Q: The target is a transcriptional regulator from Enterobacteriaceae, possibly just one domain of it: MTLTQIHALLAVLEYGGFTEASKRLYMTQSAVSQAISALEDELGVDILIRERRKEIEITAAGSRIVRHLRAIQRDVNAVKEIAEQEKTNPTRTLRIGCFPSACACILPRCDSLF

The starting binder is a nanobody, numbered sequentially along its chain: QVQLVETGGGLVQAGGSLRLSCAASGNISSLLSMGWFRQAPGKQRELVAAILERGIRVYADSVKGRFTISRDNTKGSVYLQMNSLKPEDTAVYYCAASDDDDLDYDVDYWGRGTQVTVSS

The two are predicted to dock like this:
């Protein structure tokens, strides 16, 4: 299972089709489809229901898997954000991490920054 | 608060069709997902079909190609067209809705259910 495969699947779901996903990823539609098929083959589970004229359809098992793939993507993005902050601001800024209700007492906008 | 009312259940012979309707009322503008679960006797309730945020449609493997879900966003109504029905589809069908885009894990509202019986 590769991050490229995960990104291809989530882009199809986010942008509503292979055409929009392929444009966003700078890949061909066939490359997007092959990446997703390779992911499904490795997992042994169908995720996309491929119908040429319907909106995006997924299996129930696929929906449960996608929830976890989205979490993986978020963590990948967090890693990239931390690395980018180190390049543009080598001294890390320590901030208070909190839940929204706790931050209402301390900061006007409560975000976890680390 | 959201109220969900199912209609369209009944008795049908194998190979037949039914169309279930779910009317939603109340504060329906907050709903991000709607769909159908079913529970056969002695079995756990399972997701049949859903429409998620951005119009992503979800189907159980056992019903893909036979069932079609659709939604009227202006009315908050969801429909399940059930074709090529099998005795295994016999169950109580429940409309479900959520303020979250993850209906299979987080249902906020349930309908009372409608019986579907498929005879051989």
């Amino acid at each position: 299972m590769t991050l490229t495969q995960i990104h291809a699947l989530l882009a199809v779901l986010e942008y509503g089709g292979f055409t929009e996903a392929s444009k966003r990823l700078y890949m061909t539609q066939s490359a997007v489809s092959q990446a997703i098929s390779a992911l499904e083959d490795e997992l042994g589970v169908d995720i996309l229901i491929r119908e040429r004229r319907k909106e995006i359809e997924i299996t129930a098992a696929g929906s449960r898997i996608v929830r976890h793939l989205r979490a993986i993507q978020r963590d990948v993005n967090a890693v990239k954000e931390i690395a980018e902050q180190e390049k543009t601001n080598p001294t890390r800024t320590l901030r208070i991490g909190c839940f929204p209700s706790a931050c209402a007492c301390i900061l006007p906008r409560c975000d976890s920054l680390f | 608060q959201v109220q969900l009312v199912e209609t369209g259940g009944g008795l049908v012979q194998a190979g037949g069709s039914l169309r279930l309707s779910c009317a939603a009322s109340g504060n329906i503008s907050s709903l991000l997902s709607m769909g159908w679960f079913r529970q056969a006797p002695g079995k756990q309730r399972e997701l049949v079909a859903a429409i998620l945020e951005r119009g992503i449609r979800v189907y159980a493997d056992s019903v893909k190609g036979r069932f079609t879900i659709s939604r009227d966003n202006t009315k908050g109504s969801v429909y399940l067209q059930m074709n090529s029905l099998k005795p295994e589809d016999t169950a109580v069908y429940y409309c479900a809705a959520s303020d979250d885009d993850d209906l299979d894990y987080d249902v906020d509202y349930w309908g009372r259910g409608t019986q579907v019986t498929v005879s051989s």

A: All structures and outcomes here are computed predictions, with no experimental measurement behind them.

Q: The first candidate changes the binder's glycine 55 to arginine, aspartate 102 to glycine and aspartate 104 to asparagine. Is it an upgrade?

A: No, a predicted downgrade. In the starting design, Gly55 in CDR2 grazes target Glu55 and Ile56, while Asp102 and Asp104 in CDR3 form salt bridges with Arg67 and Arg64 on a target helix. The candidate cannot be placed reliably. Removing both negative charges may be responsible, though Arg55 could contribute.

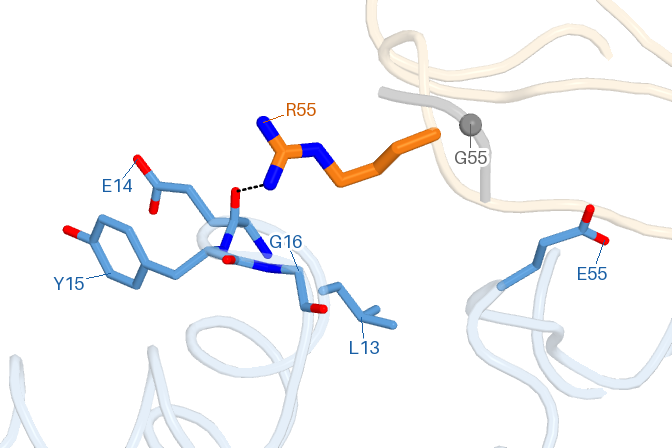
Glycine 55 to arginine near target Leu13, Glu14 and Glu55, with the old side chain gray, the new one orange and target residues blue. The close-ups each come from a single predicted structure, whose polar contacts are dashed; the text follows the consensus of the predictions, so the two can differ.

Q: How do leucine 52 to histidine, arginine 57 to asparagine and aspartate 102 to leucine affect the bound state?

A: It is predicted to be greatly destabilised. In CDR2, Leu52 only brushes target Ser63, but Arg57 pairs with target Glu55 and makes backbone hydrogen bonds to target Ile56 and Ile58. No dependable binding arrangement emerges. Neutral replacements at 57 and 102 cannot form salt bridges, a plausible cause.

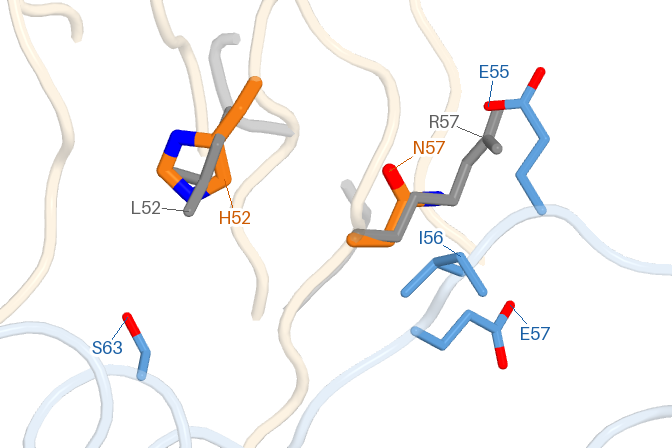
Arginine 57 to asparagine and leucine 52 to histidine, overlaid on the earlier pose beside target Glu55, Ile56, Glu57 and Ser63.

Q: Does aspartate 99 to tyrosine make a stronger or weaker binder?

A: Neither; it is predicted to bind about equally. Neither side chain at this CDR3 position holds a lasting contact with the target, and the starting design stays.

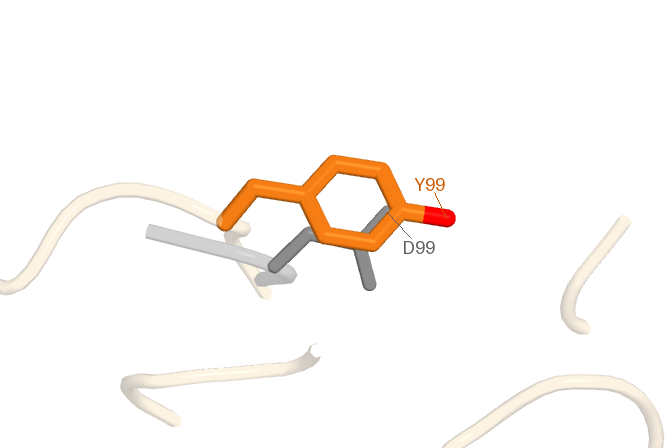
Aspartate 99 to tyrosine, with no target residue near enough to draw.

Q: Is glycine 55 to histidine with aspartate 102 to glutamate an upgrade?

A: No, more of a predicted sidegrade. His55 hydrogen-bonds to the backbone of target Leu13, and Glu102 still pairs with Arg67. Binder Glu53 and Lys64 gain salt bridges to target Arg70 and Glu57, respectively. However, binder Arg54 stops resting against target Glu14, and binder Tyr59 loses its backbone bonds to target Ile58 and Ala60. Gains and losses may cancel, and neither substitution is kept.

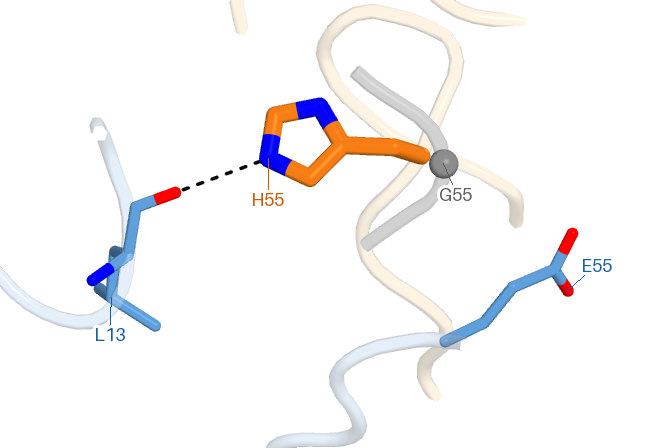
Glycine 55 to histidine beside target Leu13 and Glu55.

Q: What do isoleucine 56 to glutamate and arginine 57 to glycine do to the bound state?

A: They are predicted to destabilise it severely. Binder Ile56 normally nestles against target Leu13 and Ile58, a greasy patch ill suited to a charge. Glycine at 57 gives up the pairing with target Glu55 and makes the backbone more flexible. Either could explain why the candidate finds no convincing placement.

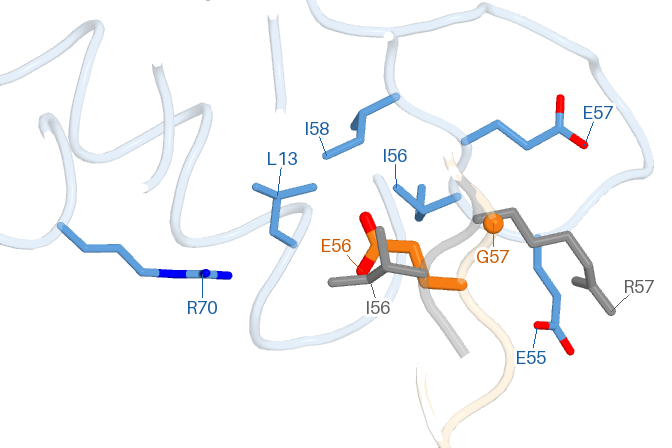
Isoleucine 56 to glutamate and arginine 57 to glycine, overlaid on the earlier pose near target Leu13, Glu55 and Ile58.

Q: Is the binder stronger or weaker with glycine 55 to asparagine and leucine 103 to isoleucine?

A: Stronger, by prediction, and this becomes the best design so far. Asn55 skims target Glu55 and Ile56 as glycine does, and position 103 in CDR3 has no persistent target contact either way. The contacts neither explain the gain nor show which substitution supplies it.

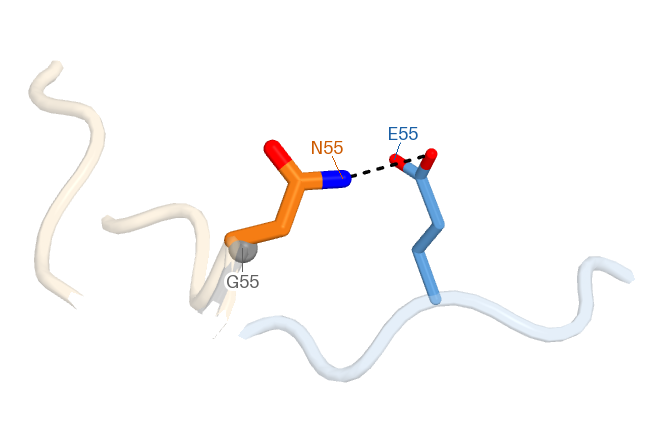
Glycine 55 to asparagine beside target Glu55.

Q: Are glutamate 53 to proline, aspartate 100 to serine and aspartate 101 to glutamate together an upgrade?

A: Yes, a predicted upgrade, and all three carry forward. Positions 53 in CDR2 and 100 in CDR3 make no steady target contact before or after, and Glu101 preserves the aspartate's salt bridge to target Arg70. Proline might stiffen its loop, or serine ease repulsion within the acidic CDR3, but no single substitution can be credited.

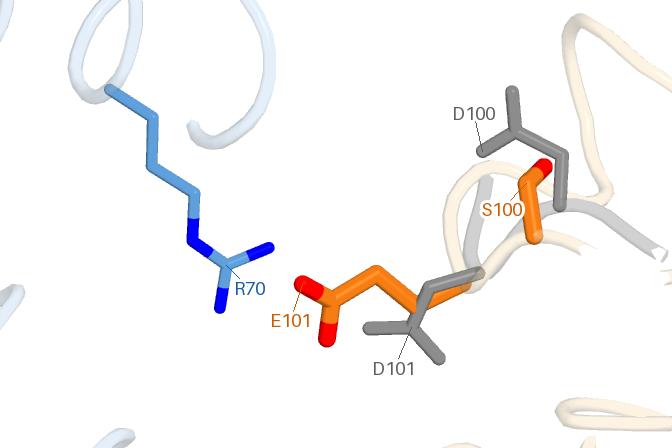
Aspartate 101 to glutamate and aspartate 100 to serine, with target Arg70.

Q: How does the bound state respond to valine 58 to leucine and aspartate 106 to glutamate?

A: Its predicted stability is about the same. Leu58 in CDR2 lies against target Ile58, Ala60 and Ser63, like valine, while Glu106 in CDR3 loses a faint contact with target Arg67. The binder shifts: its Arg54 trades target Glu14 for Tyr15 and Gly16, its Glu101 leans on target Arg70, and its Tyr59 leaves target Ile49. This looks like an even exchange, and the best design so far stands.

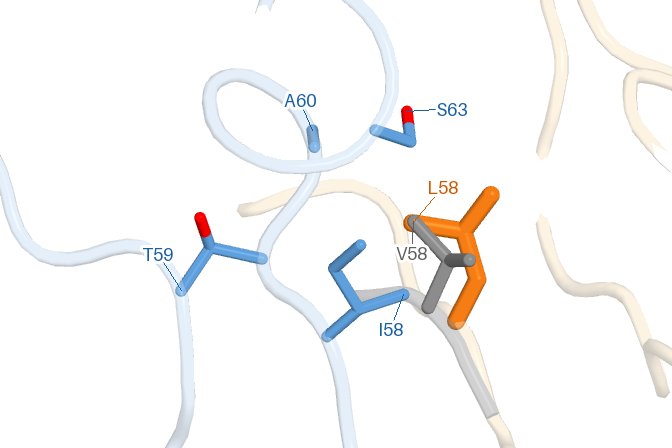
Valine 58 to leucine among target Ile58, Thr59, Ala60 and Ser63.

Q: On the best design so far, does aspartate 99 to tyrosine give a stronger or weaker binder?

A: A stronger one is predicted, so Tyr99 is kept. It still has no lasting target contact, which leaves the gain unexplained. The same substitution is neutral in the starting design, so its effect may depend on altered neighbours such as the binder's Ser100 and Glu101.

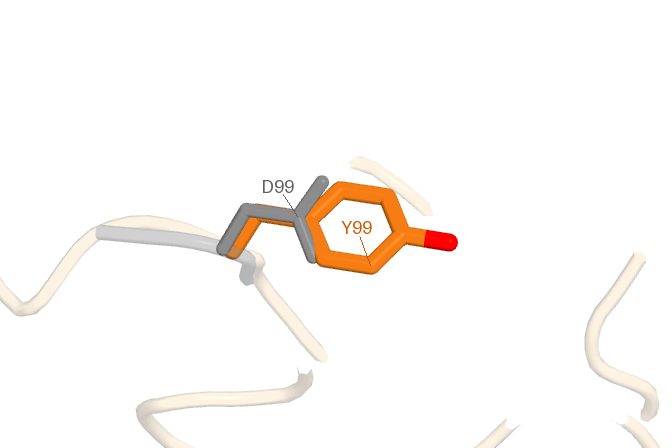
Aspartate 99 to tyrosine, with no target residue within drawing range.

Q: Is tyrosine 59 to methionine an upgrade?

A: No, a predicted downgrade. Met59 in CDR2 retains the backbone bonds to target Ile58 and Ala60 but loses tyrosine's packing against target Ile49 and Glu57. A flexible chain seems a poor replacement for the broad ring.

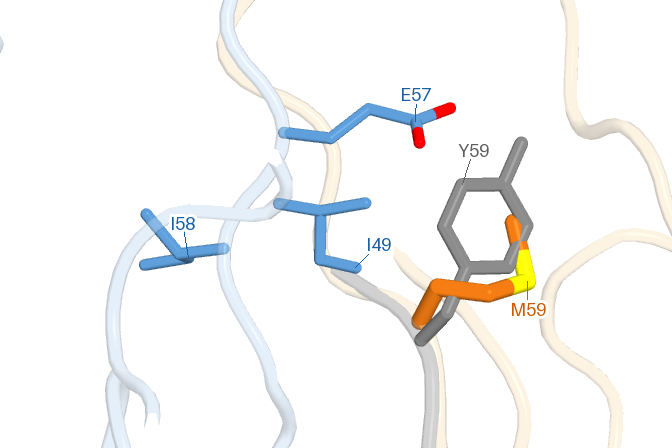
Tyrosine 59 to methionine near target Ile49, Glu57 and Ile58.

Q: What happens to the bound state with tyrosine 59 to asparagine and tyrosine 105 to glutamine?

A: It is heavily destabilised in the prediction. Asn59 keeps the backbone bonds and hydrogen-bonds to target Glu57, but the ring's packing disappears. In CDR3, Tyr105 lies against target Arg64 and Arg67 and hydrogen-bonds to His68, whereas Gln105 merely grazes the arginines. Small amides probably cannot replace these aromatic surfaces, though each one's share is unclear.

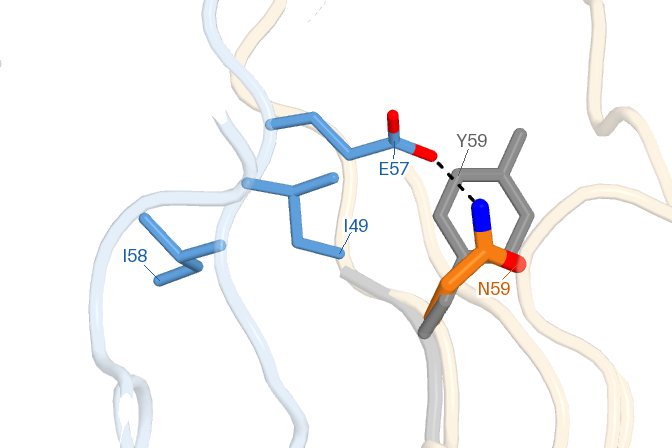
Tyrosine 59 to asparagine near target Ile49, Glu57 and Ile58.

Q: Do isoleucine 56 to leucine, tyrosine 59 to phenylalanine and aspartate 104 to glutamate strengthen or weaken binding?

A: They are predicted to weaken it. Phe59 preserves tyrosine's contacts, and Glu104 still pairs with target Arg64. Leu56 stays against target Ile56 and Ile58 but loses Leu13, and binder Tyr105 loses its bond to target His68. Those losses may account for the decline, which cannot be pinned on one substitution.

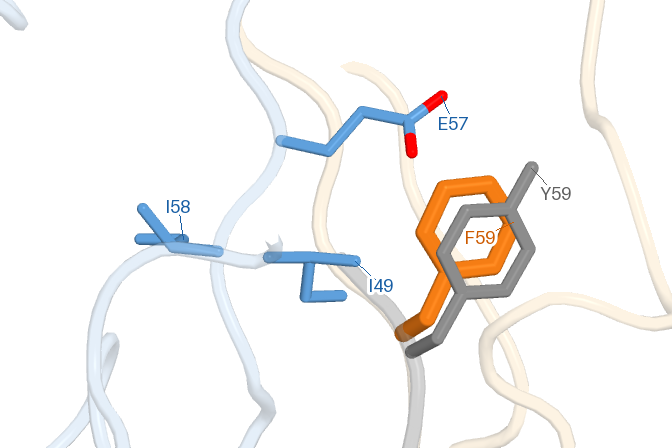
Tyrosine 59 to phenylalanine near target Ile49, Glu57 and Ile58.

Q: Is aspartate 102 to glutamate, on its own, an upgrade?

A: No, it is a downgrade in the prediction. Both packing and salt bridge with target Arg67 persist, so the contacts offer no explanation. The longer side chain may fit less well, a cost that His55 or the different background could mask in the earlier candidate.

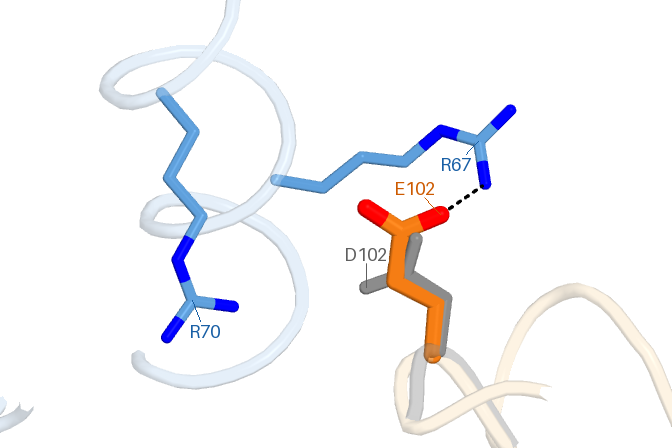
Aspartate 102 to glutamate beside target Arg67 and Arg70.

Q: How do arginine 57 to threonine, aspartate 102 to glycine and tyrosine 105 to glutamate affect the bound state?

A: It is predicted to be far less stable, with no trustworthy placement. The substitutions remove the charged partners of target Glu55 and Arg67, along with the ring lying against Arg64 and Arg67. An acid at 105 apparently cannot make up for all that.

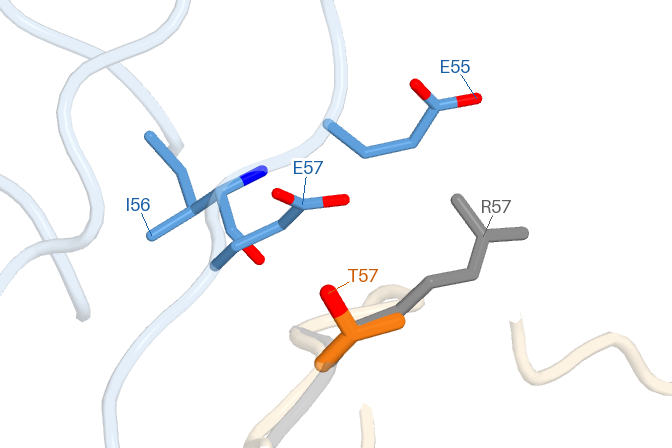
Arginine 57 to threonine, overlaid on the earlier pose beside target Glu55, Ile56 and Glu57.

Q: Does tyrosine 105 to leucine bind more strongly or more weakly?

A: More weakly, the prediction says. Leu105 still touches target Arg67 but loses Arg64 and the hydrogen bond to His68. Being nonpolar seems insufficient here: tyrosine offers both a flat face for arginines and a hydroxyl for bonding.

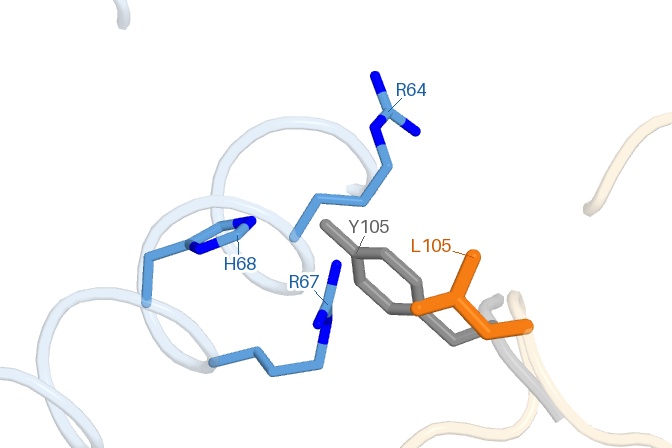
Tyrosine 105 to leucine beside target Arg64, Arg67 and His68.

Q: Is tyrosine 59 to histidine an upgrade?

A: No, a large predicted downgrade. His59 hydrogen-bonds to target Glu57 but loses both the packing and the backbone bonds. Binder Arg57 also stops packing against target Glu55, while binder Arg54 picks up target Tyr15. The smaller, more polar ring seems unable to keep CDR2 seated.

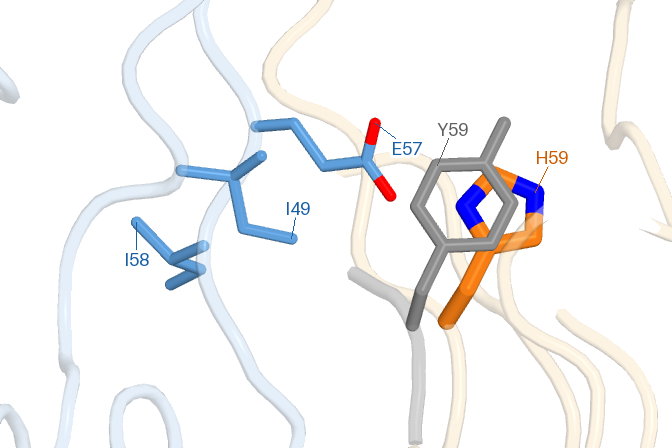
Tyrosine 59 to histidine near target Ile49, Glu57 and Ile58.

Q: What does arginine 54 to tryptophan do to the bound state?

A: It is predicted to destabilise it greatly. Arg54 in CDR2 rests on target Glu14 and forms a salt bridge with it, while the tryptophan candidate has no reliable placement. Lost charge, added bulk or both could be responsible.

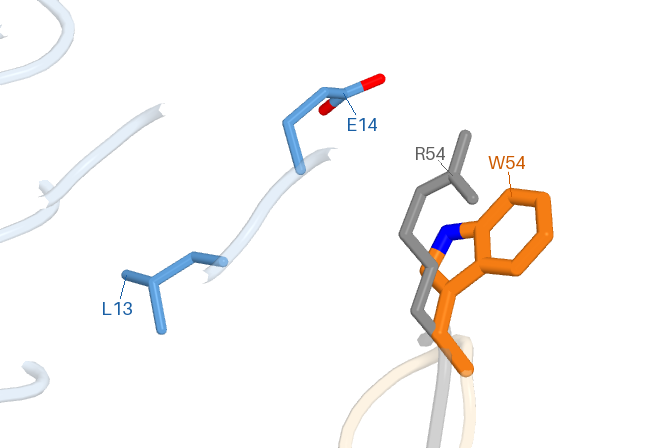
Arginine 54 to tryptophan, overlaid on the earlier pose beside target Leu13 and Glu14.

Q: Which design is best overall?

A: The one carrying Pro53, Asn55, Tyr99, Ser100, Glu101 and Ile103. It is predicted to bind far better than the start, with moderate confidence in its interface: QVQLVETGGGLVQAGGSLRLSCAASGNISSLLSMGWFRQAPGKQRELVAAILPRNIRVYADSVKGRFTISRDNTKGSVYLQMNSLKPEDTAVYYCAASYSEDIDYDVDYWGRGTQVTVSS

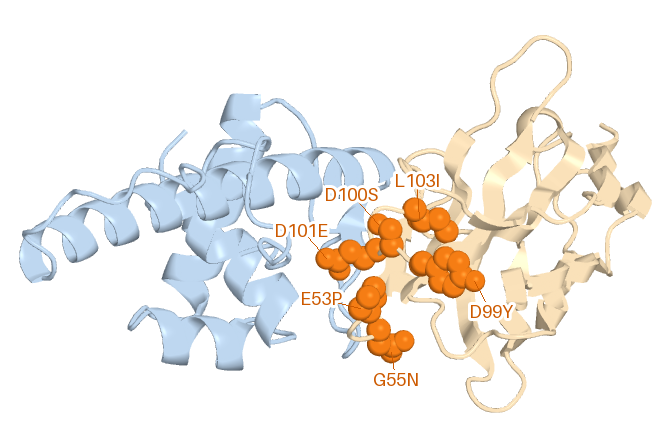
The final complex, with the target pale blue, the binder pale orange and side chains that differ from the start as orange spheres.

Q: What does this target want from a binder?

A: The predictions favor a CDR2 whose backbone bonds along the target's Ile56 to Ala60 stretch at binder positions 57 and 59. They favor arginines at 54 and 57 facing target Glu14 and Glu55, isoleucine at 56 against target Leu13 and Ile58, and a nonpolar residue at 58. Tyrosine at 59 covers target Ile49, which the framework's Lys64 also touches.

In CDR3, they favor Glu101, Asp102 and Asp104 opposite target Arg70, Arg67 and Arg64, respectively, with Tyr105 spanning Arg64 and Arg67 and bonding to His68.

They disfavor removing these charges, replacing Tyr59 or Tyr105 with smaller side chains, lengthening Asp102 and, tentatively, putting a charge at 56. The predicted gains come from candidates that preserve these anchors and mostly alter neighbouring loop positions with little target contact.